# An antibody Fv against a Streptomyces anti-sigma factor antagonist

The surface this Fv covers on its target, an anti-sigma factor antagonist from Streptomyces, includes a strand near the N-terminus, the loop that follows it, a neighbouring patch of charged residues and the C-terminal tail.

Target sequence: MVMSDEWRNRPRTRVVGRTVVVELHGEIDMLTAPGISDHLDSLTTAPETDMVIDLQHVEFIDCSGLSVLCRTRRRIQERDGRLTLVVTNPYIIRTLRFAGLMGAFDVVDSDPTTPT

Starting Fv: VH: EVQLLESGGGLVQPGGSLRLSCAASGFTFSDYQMSWVRQAPGKGLEWVSSIFPNGDRTYYADSVKGRFTISRDNSKNTLYLQMNSLRAEDTAVYYCARETPYTRNYAGAFDVWGQGTTVTVSS VL: QAVLTQPASLSASPGASASLTCTLRSGINVNDYTIYWYQQKPGSPPQYLLRYQSDSFKQQGSGVPSRFSGSKDASANAGILLISGLQSEDEADYYCMIFLGYLIVFGGGTKLTVL

Modelled complex:
Amino acid sequence: MVMSDEWRNRPRTRVVGRTVVVELHGEIDMLTAPGISDHLDSLTTAPETDMVIDLQHVEFIDCSGLSVLCRTRRRIQERDGRLTLVVTNPYIIRTLRFAGLMGAFDVVDSDPTTPT
Amino acid sequence: EVQLLESGGGLVQPGGSLRLSCAASGFTFSDYQMSWVRQAPGKGLEWVSSIFPNGDRTYYADSVKGRFTISRDNSKNTLYLQMNSLRAEDTAVYYCARETPYTRNYAGAFDVWGQGTTVTVSS
Amino acid sequence: QAVLTQPASLSASPGASASLTCTLRSGINVNDYTIYWYQQKPGSPPQYLLRYQSDSFKQQGSGVPSRFSGSKDASANAGILLISGLQSEDEADYYCMIFLGYLIVFGGGTKLTVL
């Protein structure tokens, strides 16, 4: 959907214990990445932040989106935090692998804050 | 049943040291984050320190950082708080609290508390 | 400015409802934070009541009556503890709590009197 997709795909954030969970949705591309980056920056100012970026509902990510993930990792690492990505979509996994980023992130297949 | 029992409180002079212990029973201690929370007489609750299940991460309130050390011995099901360079404002009841395990709706709550142990720092 | 602000006291009649507020500091958006609530009676340790992030992410403490519920007022930047059908045993101190980075922050507490 061309109009209002950014608004409908606004990140859903919850702080659960010391973990900040950010659910991203839809497409992460040149249109949506700046807003997502600003939001993630606002959540990574404190030292020792534990963040989970949940990509389970993300259908597409391009170089702009990958840059946001890398920026967030760098900000967290500089402050002795931890970043985990939740990825189940094989397409997103292939995108990360193609970009040479699978070893750059702690990738899991389920949200650690979700009941089992 | 699930229980936490604090000990080691007492009267100490400013600049002194004291070590608190919290004996845990009725649950798998090594699976849980643990915290110390204190309450000065007539005042509200103040978080002091937390420790991860395996002890690899510790966190401190700014008011105690550098003076207090949290630790745990999972083989003894015991949580500790070493308090050095004590000040009058450290006078409080100290509670041991267990943090609920991570689930979608359940992480972070202090679901089990001990009865507390009293620390008085006075000349 | 305090991170969490609670009114010092609140009074309500038996059978009525009480709405206890926990206002977050300007710049900390309540919509992003799970609000944890605790009850403390004189001479006893606190007891966990519930936590509320949203209707999809909330949890009632073990044994806590359903007349205790959580919500948020985004326009006031506040978490809300609602106690309906007030009973005399609900007279207690009530604390809200959030995680802020690595810190755990409590509100100052509200003394609820049931008259």

All structures and changes in binding described here are computed, not measured. Binder residues carry the prefix VH or VL and are numbered sequentially along each chain; residues without a prefix belong to the target. Each mutant is made from, and compared with, the incumbent, the best design so far.

## CDR-H2 and CDR-L1

What happens when VH F52D in CDR-H2 is combined with VL Y33M in CDR-L1?

Prediction: The mutant is a better predicted binder and becomes the incumbent, carrying both edits forward. VH F52 only grazes D50, whereas the aspartate forms a salt bridge with R82. VL M33 rests against V15, as the tyrosine does. VH R57 also gains a hydrogen bond to the D80 backbone and comes close to R82. The aspartate may offset these neighbouring positive charges, but neither edit is tested alone.

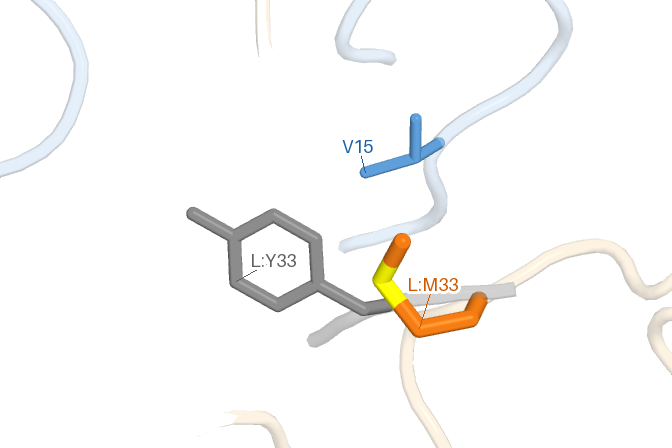
VL Y33M beside V15, with the old side chain in gray, the new one in orange and the target in blue. Here and below, any dashes link polar atoms that lie close in one sampled model; a bond that most other predictions lack is treated as absent in the text.

How does VH S50G, in CDR-H2, affect binding?

Prediction: It is predicted to bind far worse. The serine hydrogen-bonds to R18, and with glycine the Fv has no reliable placement on the target. Losing the hydroxyl is a plausible cause, as is a more flexible backbone.

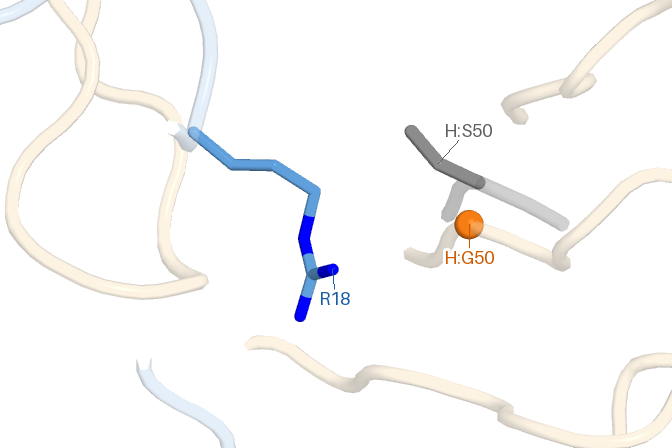
VH S50G beside R18.

## CDR-H3 and the G17–R18 loop

What does VH N105V do in CDR-H3?

Prediction: Predicted binding is about the same, and the edit is not kept. The asparagine brushes P115 and T116, while valine makes no lasting contact, so there seems to be little to lose here in this incumbent.

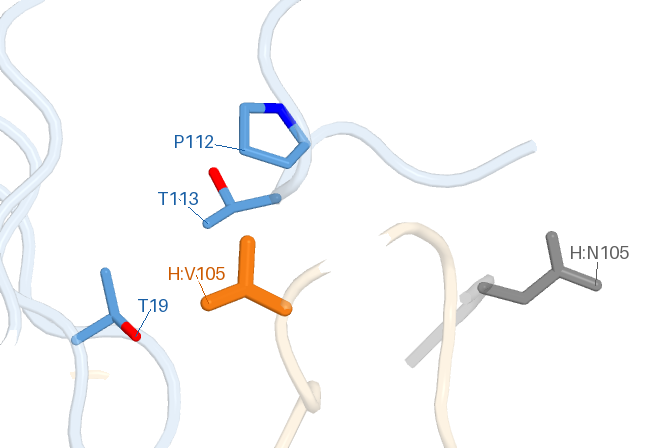
VH N105V near T19, P112 and T113, with the old binder laid onto the new pose.

What follows from pairing VH Y59D in CDR-H2 with VL F99V in CDR-L3?

Prediction: The pair makes a far poorer predicted binder. In the incumbent, VH Y59 lies against R18, and VL F99 against G17 and R18. The mutant cannot be placed with confidence. Aromatic rings offer arginine a broad surface that these short side chains lack, although each edit's share is unknown.

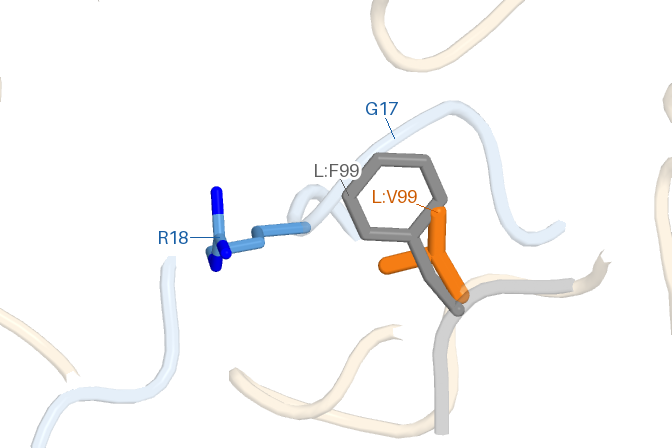
VL F99V with G17 and R18, overlaid on the incumbent's pose.

How does VL Y36V, in CDR-L1, fare?

Prediction: This mutant is predicted to bind much worse. The tyrosine hydrogen-bonds to the G17 backbone, and no dependable binding mode emerges without it. Valine has neither the reach nor the hydroxyl for that bond, which probably accounts for the loss.

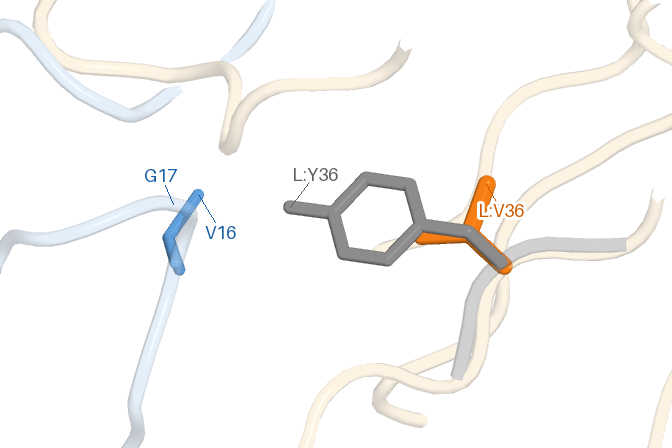
VL Y36V with V16 and G17, overlaid on the incumbent's pose.

What about VH N105F together with VL Y36A?

Prediction: The result is a far poorer predicted binder, with no trustworthy pose. The edits replace a light touch on P115 and T116 from VH N105 and the bond to G17 from VL Y36. Since shortening VL Y36 to valine is costly alone, alanine is the likelier cause, though the bulky phenylalanine may contribute.

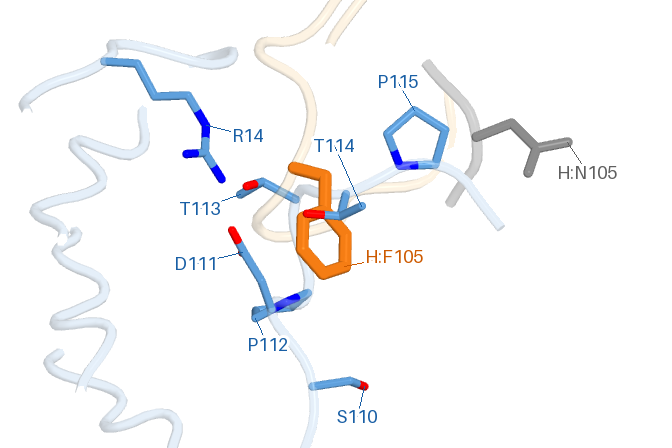
VH N105F near R14 and the stretch from S110 to P115, overlaid on the incumbent's pose.

## Around V16, G17 and the tail

What is the effect of VH A107L in CDR-H3?

Prediction: The mutant is predicted to bind about as well as the incumbent, which stays. Alanine skims V16 and G17; leucine does the same and just reaches T113. The added bulk apparently finds no snug fit.

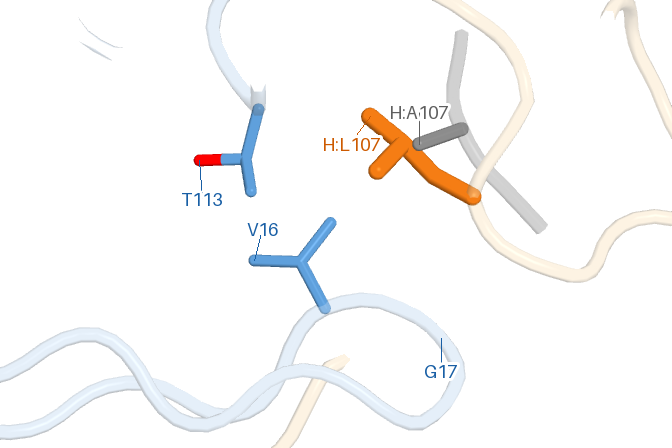
VH A107L near V16, G17 and T113.

How does the Fv respond to VL F57N in CDR-L2?

Prediction: Predicted binding is essentially unchanged, and phenylalanine is retained. Its packing against R14 gives way to glancing contacts with R14, V16 and T113 to P115. The ring seems dispensable, a reminder that a contact in a structure need not contribute much.

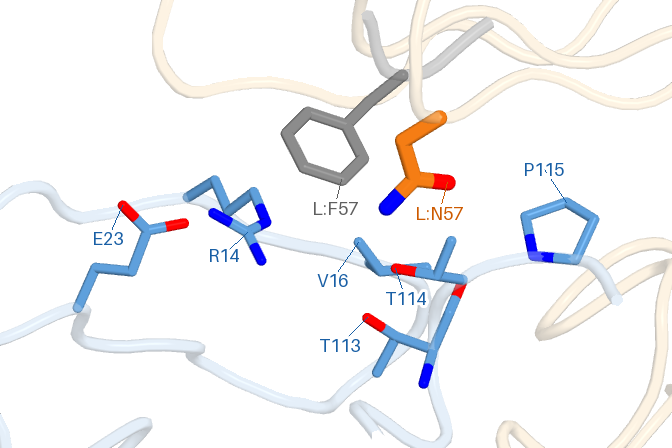
VL F57N near R14, V16, E23 and T113 to P115.

What does VL F99I do in CDR-L3?

Prediction: It gives a much poorer predicted binder. Phenylalanine covers G17 and R18, whereas the isoleucine mutant has no convincing placement. Hydrophobicity alone appears insufficient: a flat ring can probably lie against glycine and arginine in a way that a branched side chain cannot.

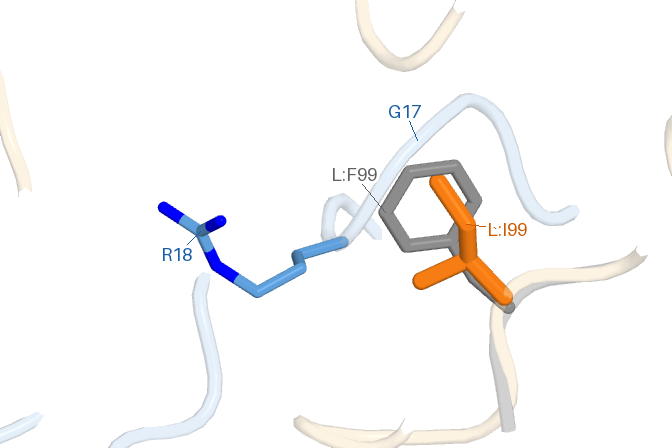
VL F99I with G17 and R18, overlaid on the incumbent's pose.

What comes of VH Y102T in CDR-H3?

Prediction: The mutant is predicted to bind better and becomes the incumbent. Tyrosine leans on P112, while threonine hydrogen-bonds to the P112 backbone and packs against T113. A short polar side chain may let this loop fit the tail more closely and pair with its exposed backbone.

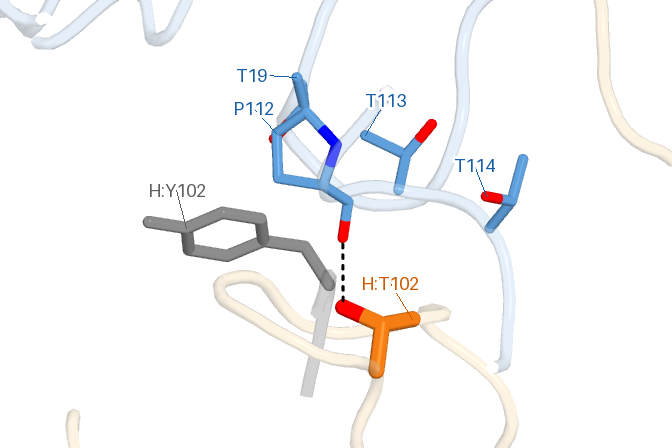
VH Y102T near T19, P112, T113 and T114.

## The VH side of R18

How does VH S50Q/Y59E, in CDR-H2, compare?

Prediction: It is predicted to bind far worse. Both original residues engage R18, the serine by a hydrogen bond and the tyrosine by packing, and the mutant yields no reliable complex. Glutamate could in principle pair with arginine, so the result suggests that charge cannot make up for altered fit. The effects of the two edits cannot be separated.

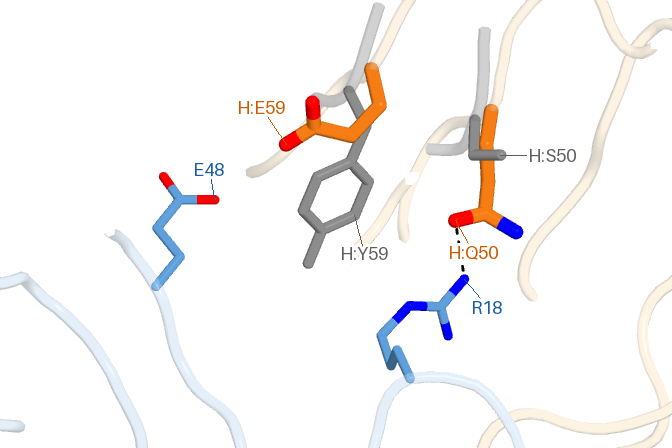
VH S50Q/Y59E with R18 and E48, overlaid on the incumbent's pose.

What does VH Y59N do on its own?

Prediction: This mutant is a poorer predicted binder. The tyrosine's packing against R18 is exchanged for a hydrogen bond from asparagine to E48. VH Q33 now meets R18, but VL I104 loses its contact there. The new bond apparently does not repay the loss of the ring.

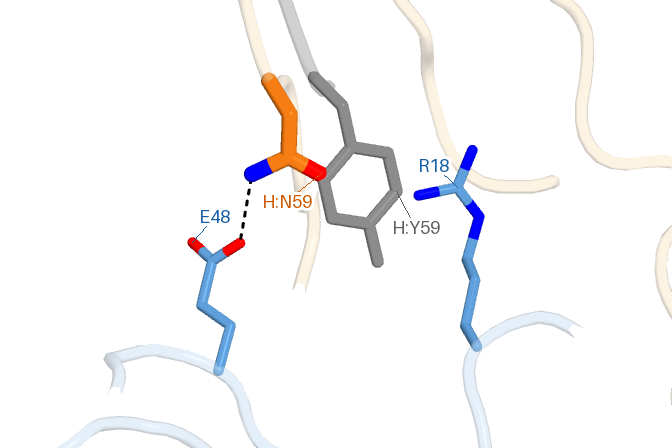
VH Y59N with R18 and E48.

What happens with VH S50G/Y106F, spanning CDR-H2 and CDR-H3?

Prediction: The combination is predicted to bind much worse. VH F106 settles against V16 and T113, where the tyrosine only brushes V16 and G17. However, glycine gives up the serine's hydrogen bond to R18, and VL I104 also loses R18. Given the earlier result for VH S50G, that edit probably dominates.

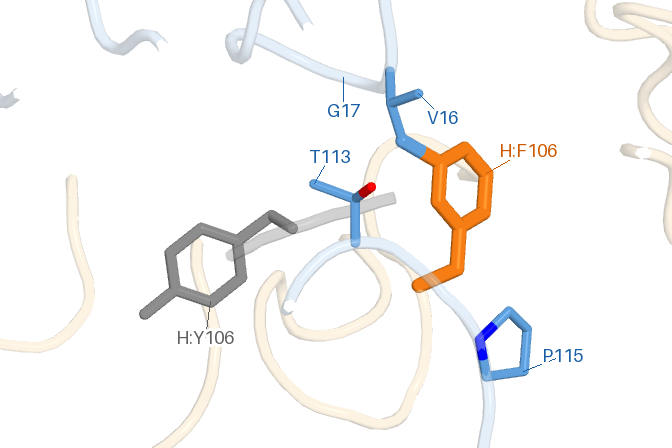
VH Y106F near V16, G17, T113 and P115, with the old binder laid onto the new pose.

## The D50 patch and the VL loops

How does VH R57N/R104L, in CDR-H2 and CDR-H3, fare?

Prediction: It is a far poorer predicted binder and cannot be placed reliably. In the incumbent, VH R57 forms a salt bridge with D50, hydrogen-bonds to the D80 backbone and lies against R82 despite their like charges. VH R104 rests on P112. Asparagine lacks the charge and length for that salt bridge, but either edit could be responsible.

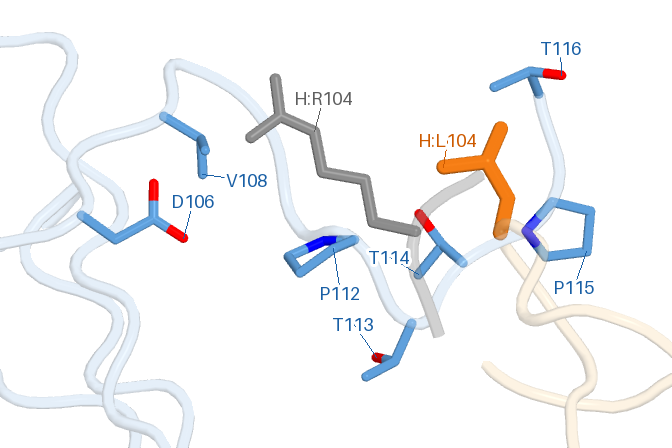
VH R104L near the target's D106, V108 and P112 to T116, overlaid on the incumbent's pose.

What if VH R57L is paired with VL T34R in CDR-L1?

Prediction: This pair is predicted to bind far worse, and no credible pose emerges. Leucine cannot reproduce the polar bonds from VH R57 to D50 and D80. VL T34 hydrogen-bonds to the V15 backbone through both its main chain and its side chain, a close fit that a long arginine may disrupt. Neither explanation is isolated.

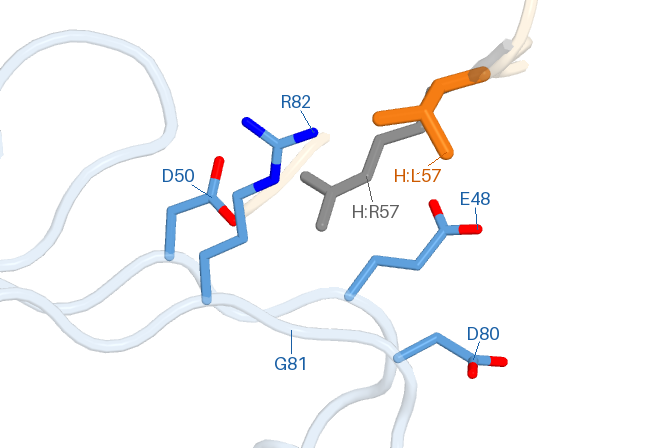
VH R57L near E48, D50, D80, G81 and R82, overlaid on the incumbent's pose.

What is the effect of VL F99E/I104V in CDR-L3?

Prediction: A much poorer predicted binder results. VL F99 and VL I104 both lie against R18, with the ring also covering G17; the mutant's placement is uncertain. This fits the other replacements of VL F99, all of which remove the ring, and leaves the cost of the smaller valine unknown.

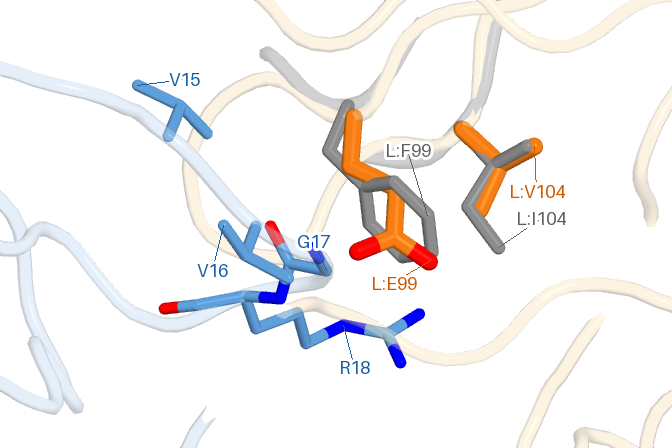
VL F99E/I104V with V15 to R18, overlaid on the incumbent's pose.

What does VL D32N/I104R do across CDR-L1 and CDR-L3?

Prediction: The mutant is predicted to bind far worse. In the incumbent, VL D32 pairs its backbone with that of V15, and VL I104 packs against R18. The mutant adopts a different pose in which neither new residue holds a steady contact. Asparagine could still make a backbone bond, so crowding or repulsion between VL R104 and R18 is the likelier, though unproven, cause.

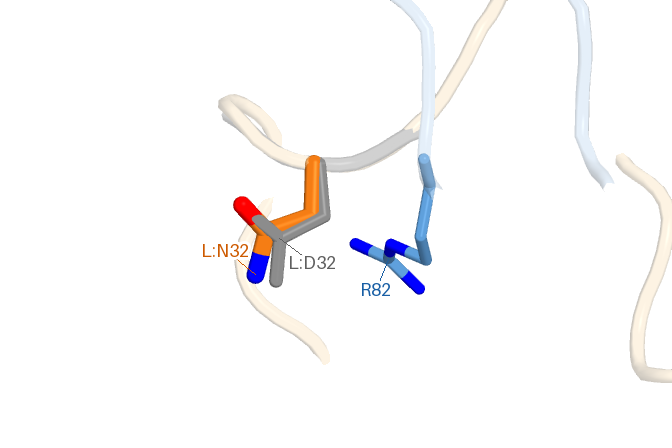
VL D32N with R82, with the old binder laid onto the new pose.

## The whole interface

The best design overall carries VH F52D/Y102T and VL Y33M. It is a far better predicted binder than the starting Fv, and its interface is modelled with moderate confidence.

Final Fv: VH: EVQLLESGGGLVQPGGSLRLSCAASGFTFSDYQMSWVRQAPGKGLEWVSSIDPNGDRTYYADSVKGRFTISRDNSKNTLYLQMNSLRAEDTAVYYCARETPTTRNYAGAFDVWGQGTTVTVSS VL: QAVLTQPASLSASPGASASLTCTLRSGINVNDMTIYWYQQKPGSPPQYLLRYQSDSFKQQGSGVPSRFSGSKDASANAGILLISGLQSEDEADYYCMIFLGYLIVFGGGTKLTVL

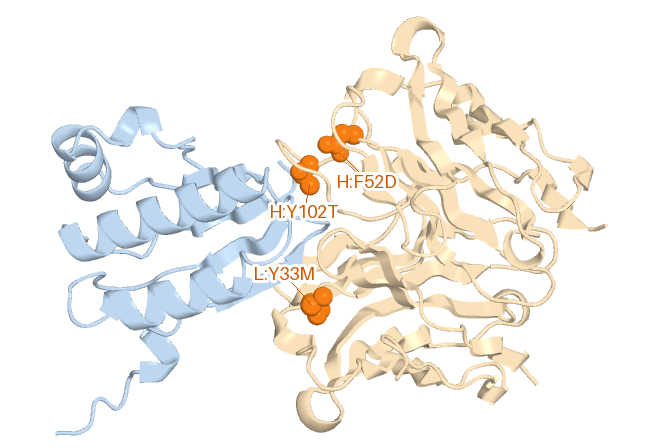
The final complex, with the target in pale blue, the binder in pale orange and the side chains of VH F52D/Y102T and VL Y33M as orange spheres.

The predictions favor, above all, a close fit around G17 and R18: aromatic rings at VL 99 and VH 59, a small hydroxyl-bearing serine at VH 50, and a tyrosine at VL 36 that reaches the target's backbone. Isoleucine at VL 104 beside R18, threonine at VL 34 along V15 and arginine at VH 57 facing D50 also look worth keeping, though that evidence comes only from paired edits.

At the tail, the predictions favor threonine over tyrosine at VH 102. Aspartate at VH 52 and methionine at VL 33 are favored as a pair, although the salt bridge to R82 is not among the final model's main contacts. VH 105, VH 107 and VL 57 each tolerate the lone substitution tried, without benefit.

The changes to avoid are those that disturb the fit around the G17–R18 loop: replacing its aromatic partners with branched, short polar or acidic side chains, removing the hydroxyls that bond to it, and probably placing another positive charge beside R18.